Nanobody edits against a Streptomycetaceae STAS domain-containing protein

The target is a STAS domain-containing protein from Streptomycetaceae, or possibly one domain of it.

Target sequence: MTTHQPQPAAPGPLPVIAPHGDFDEDTLPPLEAQVREAVNAHGGLILDAANITFGDSTFLRLIMTTHQEADLRIAAPSPAITRLISIVGADQVLNIHPTVEAARSA

Starting nanobody, numbered sequentially along the chain: QVQLVETGGGLVQPGGSLRLSCTASGFTISDFKMRWVRQAPGKGLEWLSGIAANSGYTTYADSVKGRFTISRDNAKNTLYLQMNSLQPDDTAVYFCAAFGVIDDPDGSGFEIKNYWGQGTQVTVSS

Computed backbone of the complex, before any changes:
């Protein structure tokens, strides 16, 4: 039995997803659905993280697996998200930008 | 044990072509985001190209877009970089890198894996 690996959608501008608030196992599913849709349709996304006030390990896992599987660009991370990324050393592997505009041109 | 081994480097004249290979052992390359990175003499690391886990979506730095092509052969567990129209400023050590997320078996957490090869020298000169 063979599985077909679908080709990613044609390249185009990456969609911007700009979530608000706290993200944990209970609140993550709608964001996860948006992220998966963007990856399937566009091959990636820009995550505008300016208004994310908290992210736990399930949020971090979503970020890291999305980076693994797609073109993930993180824009304007809040102080909470900046600290989360820095604590786990992910700032060396993730594509982080100071603004959405900078992320678009990367 | 995990290992990435780059081959195919060498000396080439300007305008020439090379194909680099990176063979992985200890993991399945389609499960990882694979990347090519180079370091020119006296310079820092420069990201060149990536191929996403599973889907195989590819990305390129502007400096190599149109000249370099990343690809993989999952059956051989090997990543490639086809480099065309090489110029002297492409002279560098070229590294293969792998990024992956591995879930703990009981579902309690995850680990980030970031593997690097030893590099292969590419020299472009007359």
């Amino acid at each position: 039995m063979t599985t077909h690996q679908p080709q990613p959608a044609a390249p185009g501008p990456l969609p911007v997803i700009a979530p608000h608030g706290d993200f944990d196992e209970d609140t993550l599913p709608p964001l996860e659905a948006q992220v998966r849709e963007a990856v399937n349709a566009h091959g990636g996304l820009i995550l505008d993280a300016a208004n994310i006030t908290f992210g736990d390990s399930t949020f971090l896992r979503l970020i890291m697996t999305t980076h693994q599987e797609a073109d993930l660009r993180i824009a304007a991370p809040s102080p909470a998200i900046t600290r989360l990324i820095s604590i786990v050393g992910a700032d060396q592997v993730l594509n982080i930008h100071p603004t959405v505009e900078a992320a678009r041109s990367a | 044990q995990v290992q990435l081994v780059e081959t195919g480097g060498g000396l080439v004249q300007p305008g020439g072509s090379l194909r680099l290979s990176c063979t992985a052992s200890g993991f399945t390359i389609s499960d990882f985001k694979m990347r090519w990175v180079r370091q020119a003499p006296g310079k820092g690391l420069e990201w060149l190209s990536g191929i996403a886990a599973n889907s195989g979506y590819t990305t390129y730095a502007d400096s190599v877009k149109g000249r370099f092509t990343i690809s993989r052969d999952n059956a051989k567990n090997t990543l490639y970089l086809q480099m065309n129209s090489l110029q002297p400023d492409d002279t560098a050590v070229y590294f293969c890198a792998a990024f992956g997320v591995i879930d703990d078996p009981d579902g309690s957490g995850f680990e980030i894996k970031n593997y690097w090869g030893q590099g292969t020298q590419v020299t472009v000169s007359s």

All structures and binding outcomes described here are predictions, unsupported by any experimental measurement.

Step 1 makes two edits in the nanobody's CDR1, Asp31→Thr and Lys33→Thr, and scores far below the starting design. Originally, Asp31 makes a backbone hydrogen bond to target Gln68, while Lys33 lies against target His67 and Gln68 and hydrogen-bonds to the backbone of His67 and Ala70. The variant cannot be placed reliably on the target. Threonine is probably too short to reproduce the lysine's bonds, but the pair does not separate the two edits. The starting design remains the parent sequence.

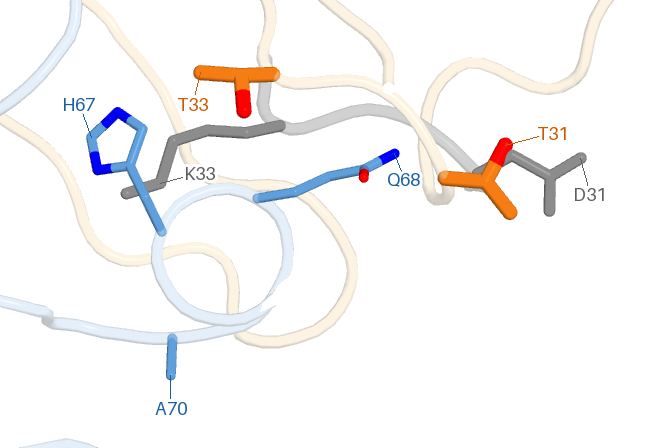
Nanobody edits Asp31→Thr and Lys33→Thr, with old side chains in gray, new ones in orange, and target His67, Gln68 and Ala70 in blue. Dashes in these pictures mark polar contacts in a single prediction; only those that persist from model to model count as bonds in the text.

Step 2 combines Asn54→Tyr in CDR2 with Lys113→Leu in CDR3, and computed binding goes up. Position 54 trades a hydrogen bond to target Glu69 for packing against the same residue, while position 113 has no lasting target contact as lysine or leucine. The broad aromatic ring may cover the glutamate's methylene groups well, although an indirect contribution from Leu113 cannot be excluded. Both edits enter the parent sequence.

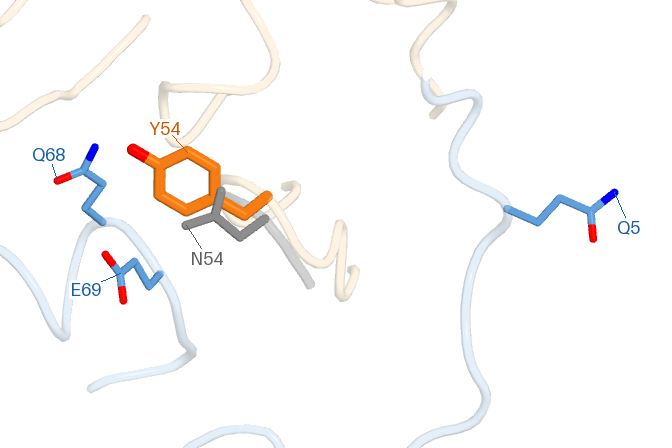
Nanobody edit Asn54→Tyr, with target Gln5, Gln68 and Glu69.

Step 3, Phe99→Tyr with Gly100→Leu in CDR3, brings a large predicted loss. In the parent sequence, Phe99 rests among target Met64, His67, Gln68 and Val93, and Gly100 only grazes Gln68. No dependable binding geometry emerges for the variant. An added hydroxyl could be hard to accommodate at the phenylalanine's site, or leucine could restrict a loop that needs glycine's flexibility. Neither edit is kept.

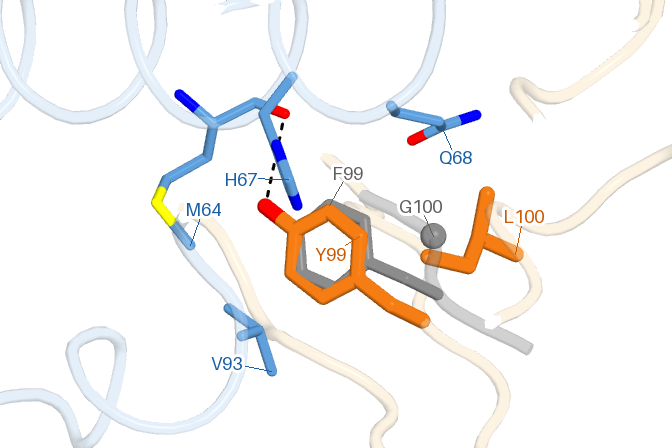
Nanobody edits Phe99→Tyr and Gly100→Leu, with target Met64, His67, Gln68 and Val93.

Step 4 makes Lys33→Val alone, and the predicted effect is strongly negative. The modelled complex is too uncertain to assign new contacts. Valine has neither the reach nor the amino group with which lysine bonds to the backbone of target His67 and Ala70. That stretch closes a helix, where exposed carbonyl oxygens generally suit a positively charged donor, which plausibly explains the cost. Lys33 stays.

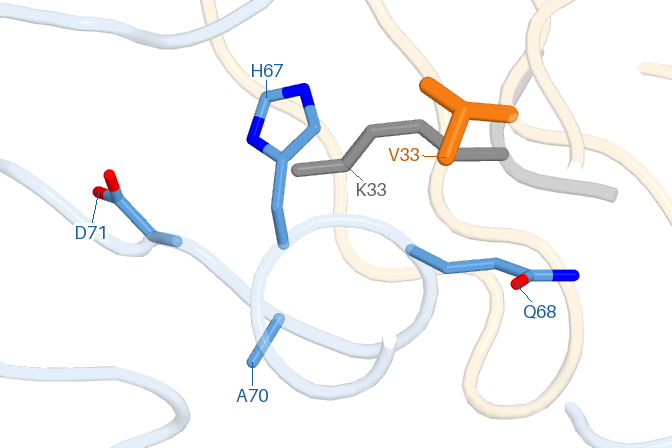
Nanobody edit Lys33→Val, with target His67, Gln68, Ala70 and Asp71.

In step 5, Ala52→Val in CDR2 scores above the parent sequence. Alanine contacts target Glu69, whereas valine reaches both Glu69 and Ala70. Its two extra methyl groups appear to fill a small space where the target helix gives way to a loop. Because the edit is made alone, the gain belongs to Val52, which is carried forward.

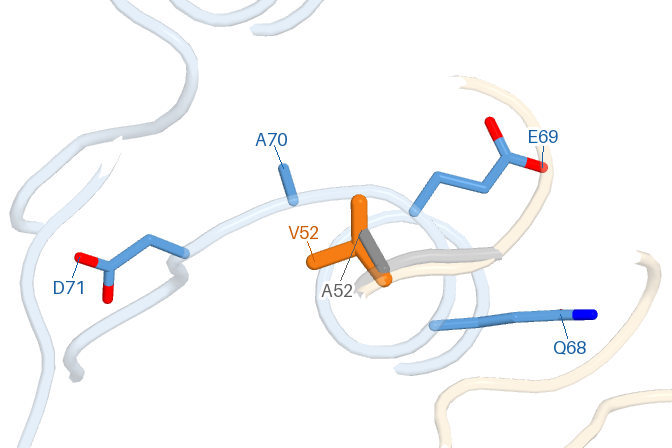
Nanobody edit Ala52→Val, with target Gln68, Glu69, Ala70 and Asp71.

Step 6 pairs Ala53→Tyr with Thr58→Ser, both in CDR2, and computed binding drops sharply. Ala53 sits against target Gln68, close enough for their backbones to hydrogen-bond, while Thr58 has no consistent target contact. The variant's position on the target is unresolved. A bulky ring at 53 may prevent the close approach of the two backbones, though the edit at 58 could also matter. Both are discarded.

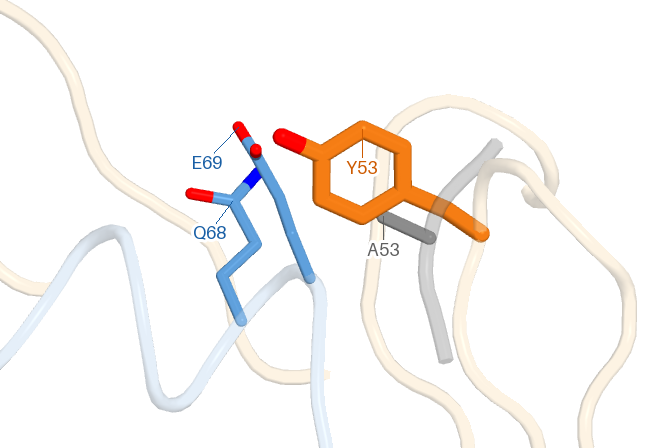
Nanobody edit Ala53→Tyr, overlaid on the parent's pose, with target Gln68 and Glu69.

Step 7, Thr59→Asn in CDR2 with Phe99→Asn in CDR3, is far inferior by the score. Thr59 lies against Asp71 on a target strand, which Asn59 hardly reaches. Asn99 keeps the contact with target Val93 but gives up Met64, His67 and Gln68. The nanobody also moves, so that its Ile112 meets target Val88 and its Val101 stops packing against target Gln68. A small polar amide is probably a poor substitute for the phenyl ring, but the loss may be shared between the edits. The parent sequence stands.

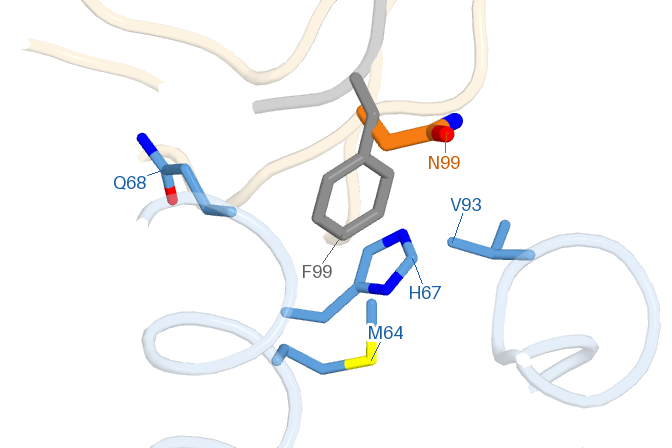
Nanobody edit Phe99→Asn, with target Met64, His67, Gln68 and Val93.

Step 8 introduces Tyr54→Lys and Tyr57→His in CDR2, with a predicted loss. Lys54 still lies along target Glu69 and adds a salt bridge to it. Tyr57 rests on target Asp71 in the parent sequence, whereas His57 only brushes Gly43 and Asp71. The new charge pair may not repay the cost of shedding water, or looser packing at 57 may outweigh it. Both tyrosines are retained.

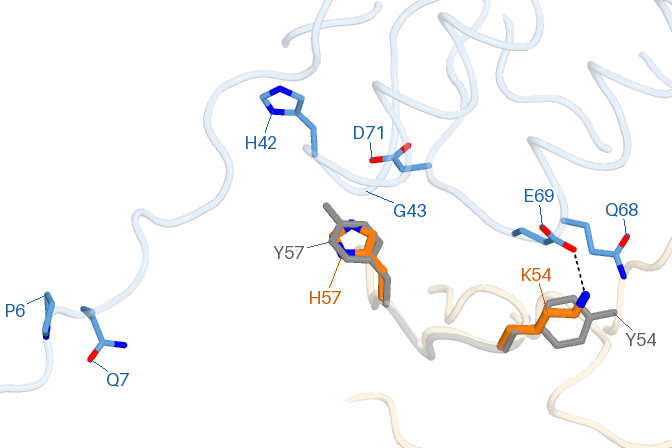
Nanobody edits Tyr54→Lys and Tyr57→His, with target residues including Gly43, Glu69 and Asp71.

In step 9, Asp31→His leaves computed binding essentially unchanged. His31 keeps the backbone hydrogen bond to target Gln68, and nanobody Ala53 picks up a contact with target Glu69. A main-chain bond need not depend on the side chain, which probably explains why such different residues perform alike. With no clear gain, Asp31 is kept.

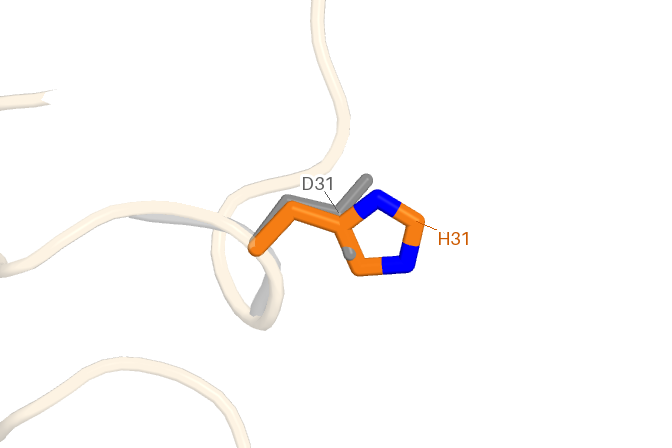
Nanobody edit Asp31→His, with no target residue near enough to be drawn.

Step 10 joins Lys33→Tyr in CDR1 to Val101→Ala in CDR3 and scores far below the parent sequence. There, Lys33 hydrogen-bonds to target His67 and Ala70, and Val101 lies across target Met64, Thr65 and Gln68 with a backbone hydrogen bond to Gln68. The variant yields no trustworthy arrangement. A rigid ring is unlikely to mimic the lysine's amino group, and alanine would cover less of the helix, so either edit could contribute. Neither is adopted.

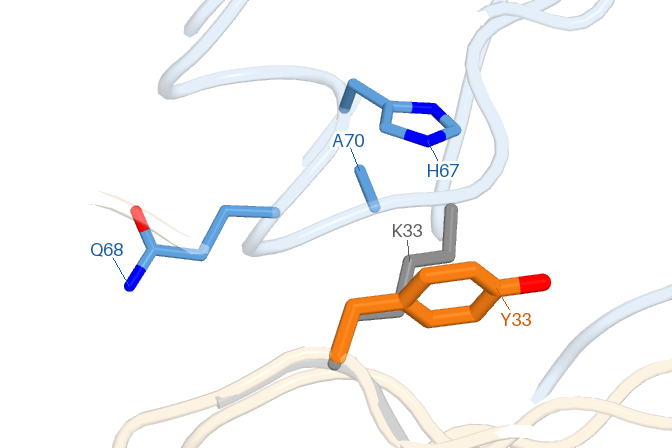
Nanobody edit Lys33→Tyr, overlaid on the parent's pose, with target His67, Gln68 and Ala70.

Step 11 makes the single edit Lys33→Ser, and computed binding goes down. Serine still touches target Gln68 but loses the packing against His67 and the hydrogen bonds to His67 and Ala70. Together with the valine result, this suggests that polarity alone is insufficient and that the donor must sit on a long, flexible side chain. The parent sequence keeps lysine.

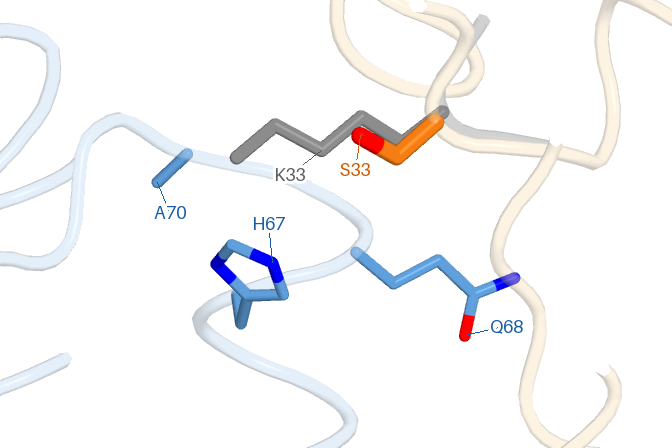
Nanobody edit Lys33→Ser, with target His67, Gln68 and Ala70.

For step 12, Val52→Ala in CDR2 with Asp106→Gly in CDR3, the predicted effect is negative. Ala52 holds on to target Glu69 but no longer reaches Ala70, while nanobody Ala53 gains a contact with Glu69. Position 106 makes no stable target contact in either form. The result mirrors step 5 and fits a benefit from valine's extra bulk, although glycine could also loosen CDR3. Both edits are dropped.

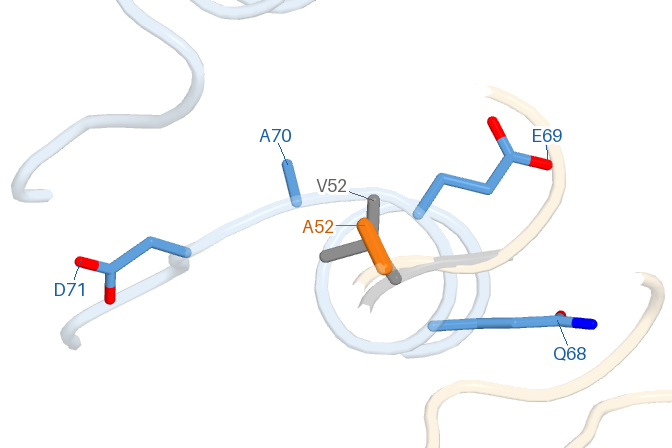
Nanobody edit Val52→Ala, with target Gln68, Glu69, Ala70 and Asp71.

Step 13, Gly100→Tyr, is inferior to the parent sequence by the score. Tyrosine settles against target Gln68, which glycine scarcely meets, and nanobody Phe110 gains a contact with target Met64. However, nanobody Val101 loses its packing against Gln68. The ring seems to compete with its neighbour and rearrange the loop, so its added contact brings no net benefit. Gly100 remains.

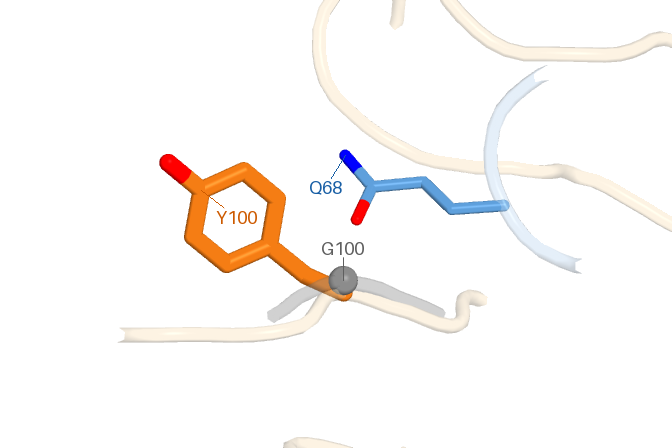
Nanobody edit Gly100→Tyr, with target Gln68.

Step 14 makes Val52→Leu and Tyr57→Phe, and the predicted loss is large. Leu52 still contacts target Glu69 and Ala70, but Phe57 lies against target Gln7 instead of Asp71. The nanobody shifts: its Lys33 loses the bond to the target Ala70 backbone, and its Thr59 and Val101 lose their packing against target Asp71 and Gln68, respectively. The longer leucine may push the surfaces apart, or removing the hydroxyl at 57 may favor another placement. The parent sequence is unchanged.

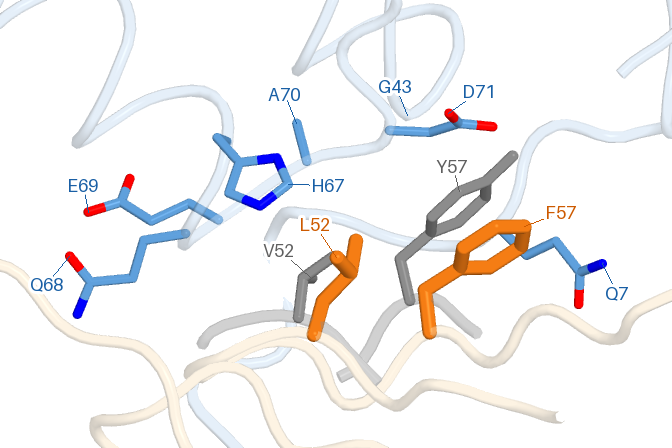
Nanobody edits Val52→Leu and Tyr57→Phe, with target residues including Gln7, Glu69, Ala70 and Asp71.

With Asp31→Thr and Gly100→Gln in step 15, computed binding falls. The local contacts explain little, since Thr31 preserves the backbone hydrogen bond to target Gln68 and Gln100, like glycine, only skims that residue. Elsewhere the nanobody changes position, its Phe110 gaining target Met64 and its Val101 losing packing against target Gln68. The same exchange occurs in step 13, hinting that a side chain at 100 disturbs the loop, though Thr31 may play a part. Neither edit is retained.

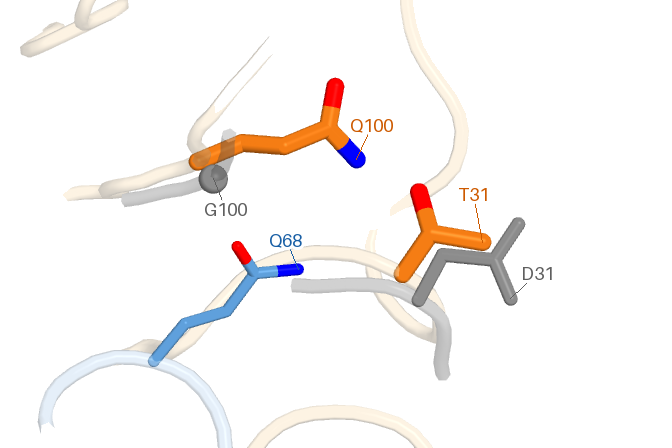
Nanobody edits Asp31→Thr and Gly100→Gln, with target Gln68.

Step 16 combines Tyr57→Met in CDR2 with Asn114→Asp in CDR3, for a predicted gain. Met57 keeps the contact with target Asp71 and adds one with Gly43 in a target loop. Position 114 lies against target Val93 both before and after. Flexible methionine may follow this surface more closely than a ring does, but the new charge at 114 could contribute too. Both edits join the parent sequence.

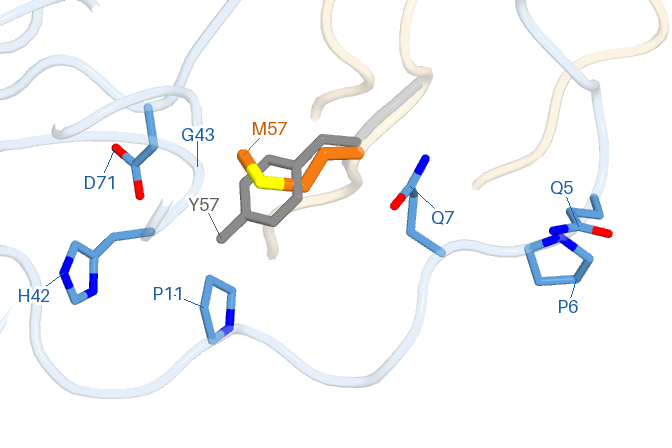
Nanobody edit Tyr57→Met, with target residues including Gln7, His42, Gly43 and Asp71.

Step 17, Val52→Leu with Phe99→Glu, scores far below the parent sequence. Val52 had been in contact with target Glu69 and Ala70, and Phe99 with target Met64, His67, Gln68 and Val93; the variant's contacts cannot be reliably modelled. A carboxylate is probably costly beside methionine and valine, and leucine may be oversized at 52, but their effects are not separated. Both edits are set aside.

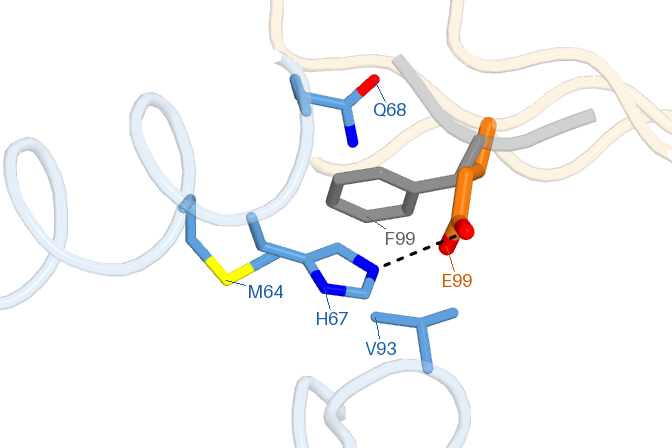
Nanobody edit Phe99→Glu, with target Met64, His67, Gln68 and Val93.

In step 18, Val101→Ile scores about level with the parent sequence. Isoleucine preserves the contacts with target Met64 and Thr65 and the backbone hydrogen bond to Gln68, though it no longer packs against Gln68. Either branched hydrophobic residue appears adequate. Losing that packing is therefore unlikely, by itself, to explain the earlier losses in which it features. Val101 is kept.

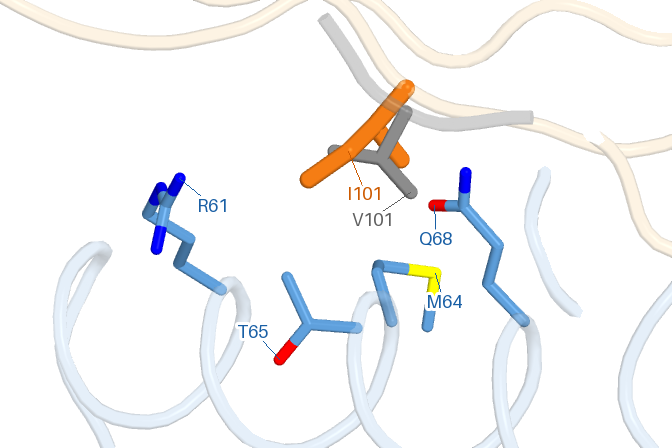
Nanobody edit Val101→Ile, with target Arg61, Met64, Thr65 and Gln68.

The best design overall is that of step 16. It carries Ala52→Val, Asn54→Tyr, Tyr57→Met, Lys113→Leu and Asn114→Asp, scores far above the starting nanobody, and has a confidently predicted interface.

Final sequence: QVQLVETGGGLVQPGGSLRLSCTASGFTISDFKMRWVRQAPGKGLEWLSGIVAYSGMTTYADSVKGRFTISRDNAKNTLYLQMNSLQPDDTAVYFCAAFGVIDDPDGSGFEILDYWGQGTQVTVSS

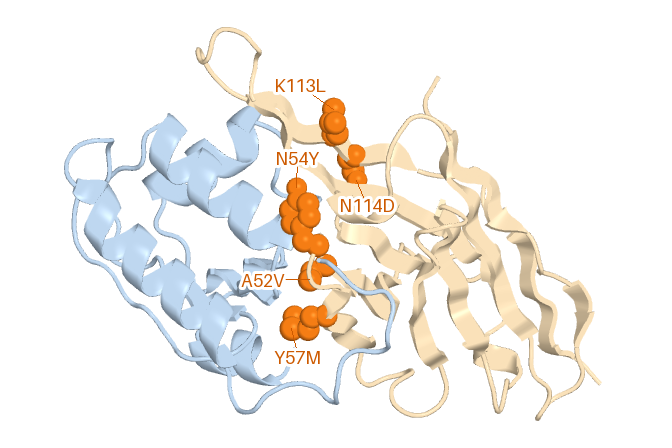
The whole final complex, with the target in pale blue, the nanobody in pale orange, and side chains that differ from the start as orange spheres.

The predictions favor a binder that covers the target helix from Leu60 to Glu69 and hydrogen-bonds around its end. The clearest preference is for lysine at nanobody position 33, whose long side chain reaches target His67 and Ala70. The backbones of nanobody residues 31 and 53 bond to target Gln68. Position 31 accepts aspartate or histidine, while 53 is probably best left small.

Along the helix, the favored CDR3 is largely hydrophobic, with Phe99 spanning target Met64 to Val93, glycine at 100, and valine or isoleucine at 101. In the final model, nanobody Asp103 forms a salt bridge with target Arg61, Phe110 meets target Leu60 and Arg61, and Ile112 meets target Met64 and Val88, although no edit tests these three positions. In CDR2, the predictions favor valine at 52 against target Glu69 and Ala70. Tyr54 against target Glu69, Met57 against target Gly43 and Asp71, and Thr59 against Asp71 are supported only by paired edits, as are Leu113 and Asp114 in CDR3.

Single edits argue against replacing Lys33 or adding bulk at 100. Paired edits, less conclusively, argue against more polar residues at 99, leucine at 52 and a large ring at 53. A new salt bridge or an extra contact does not ensure a predicted gain, and the favored designs add close packing while leaving the hydrogen bonds at the end of the helix, from positions 31, 33 and 53, in place.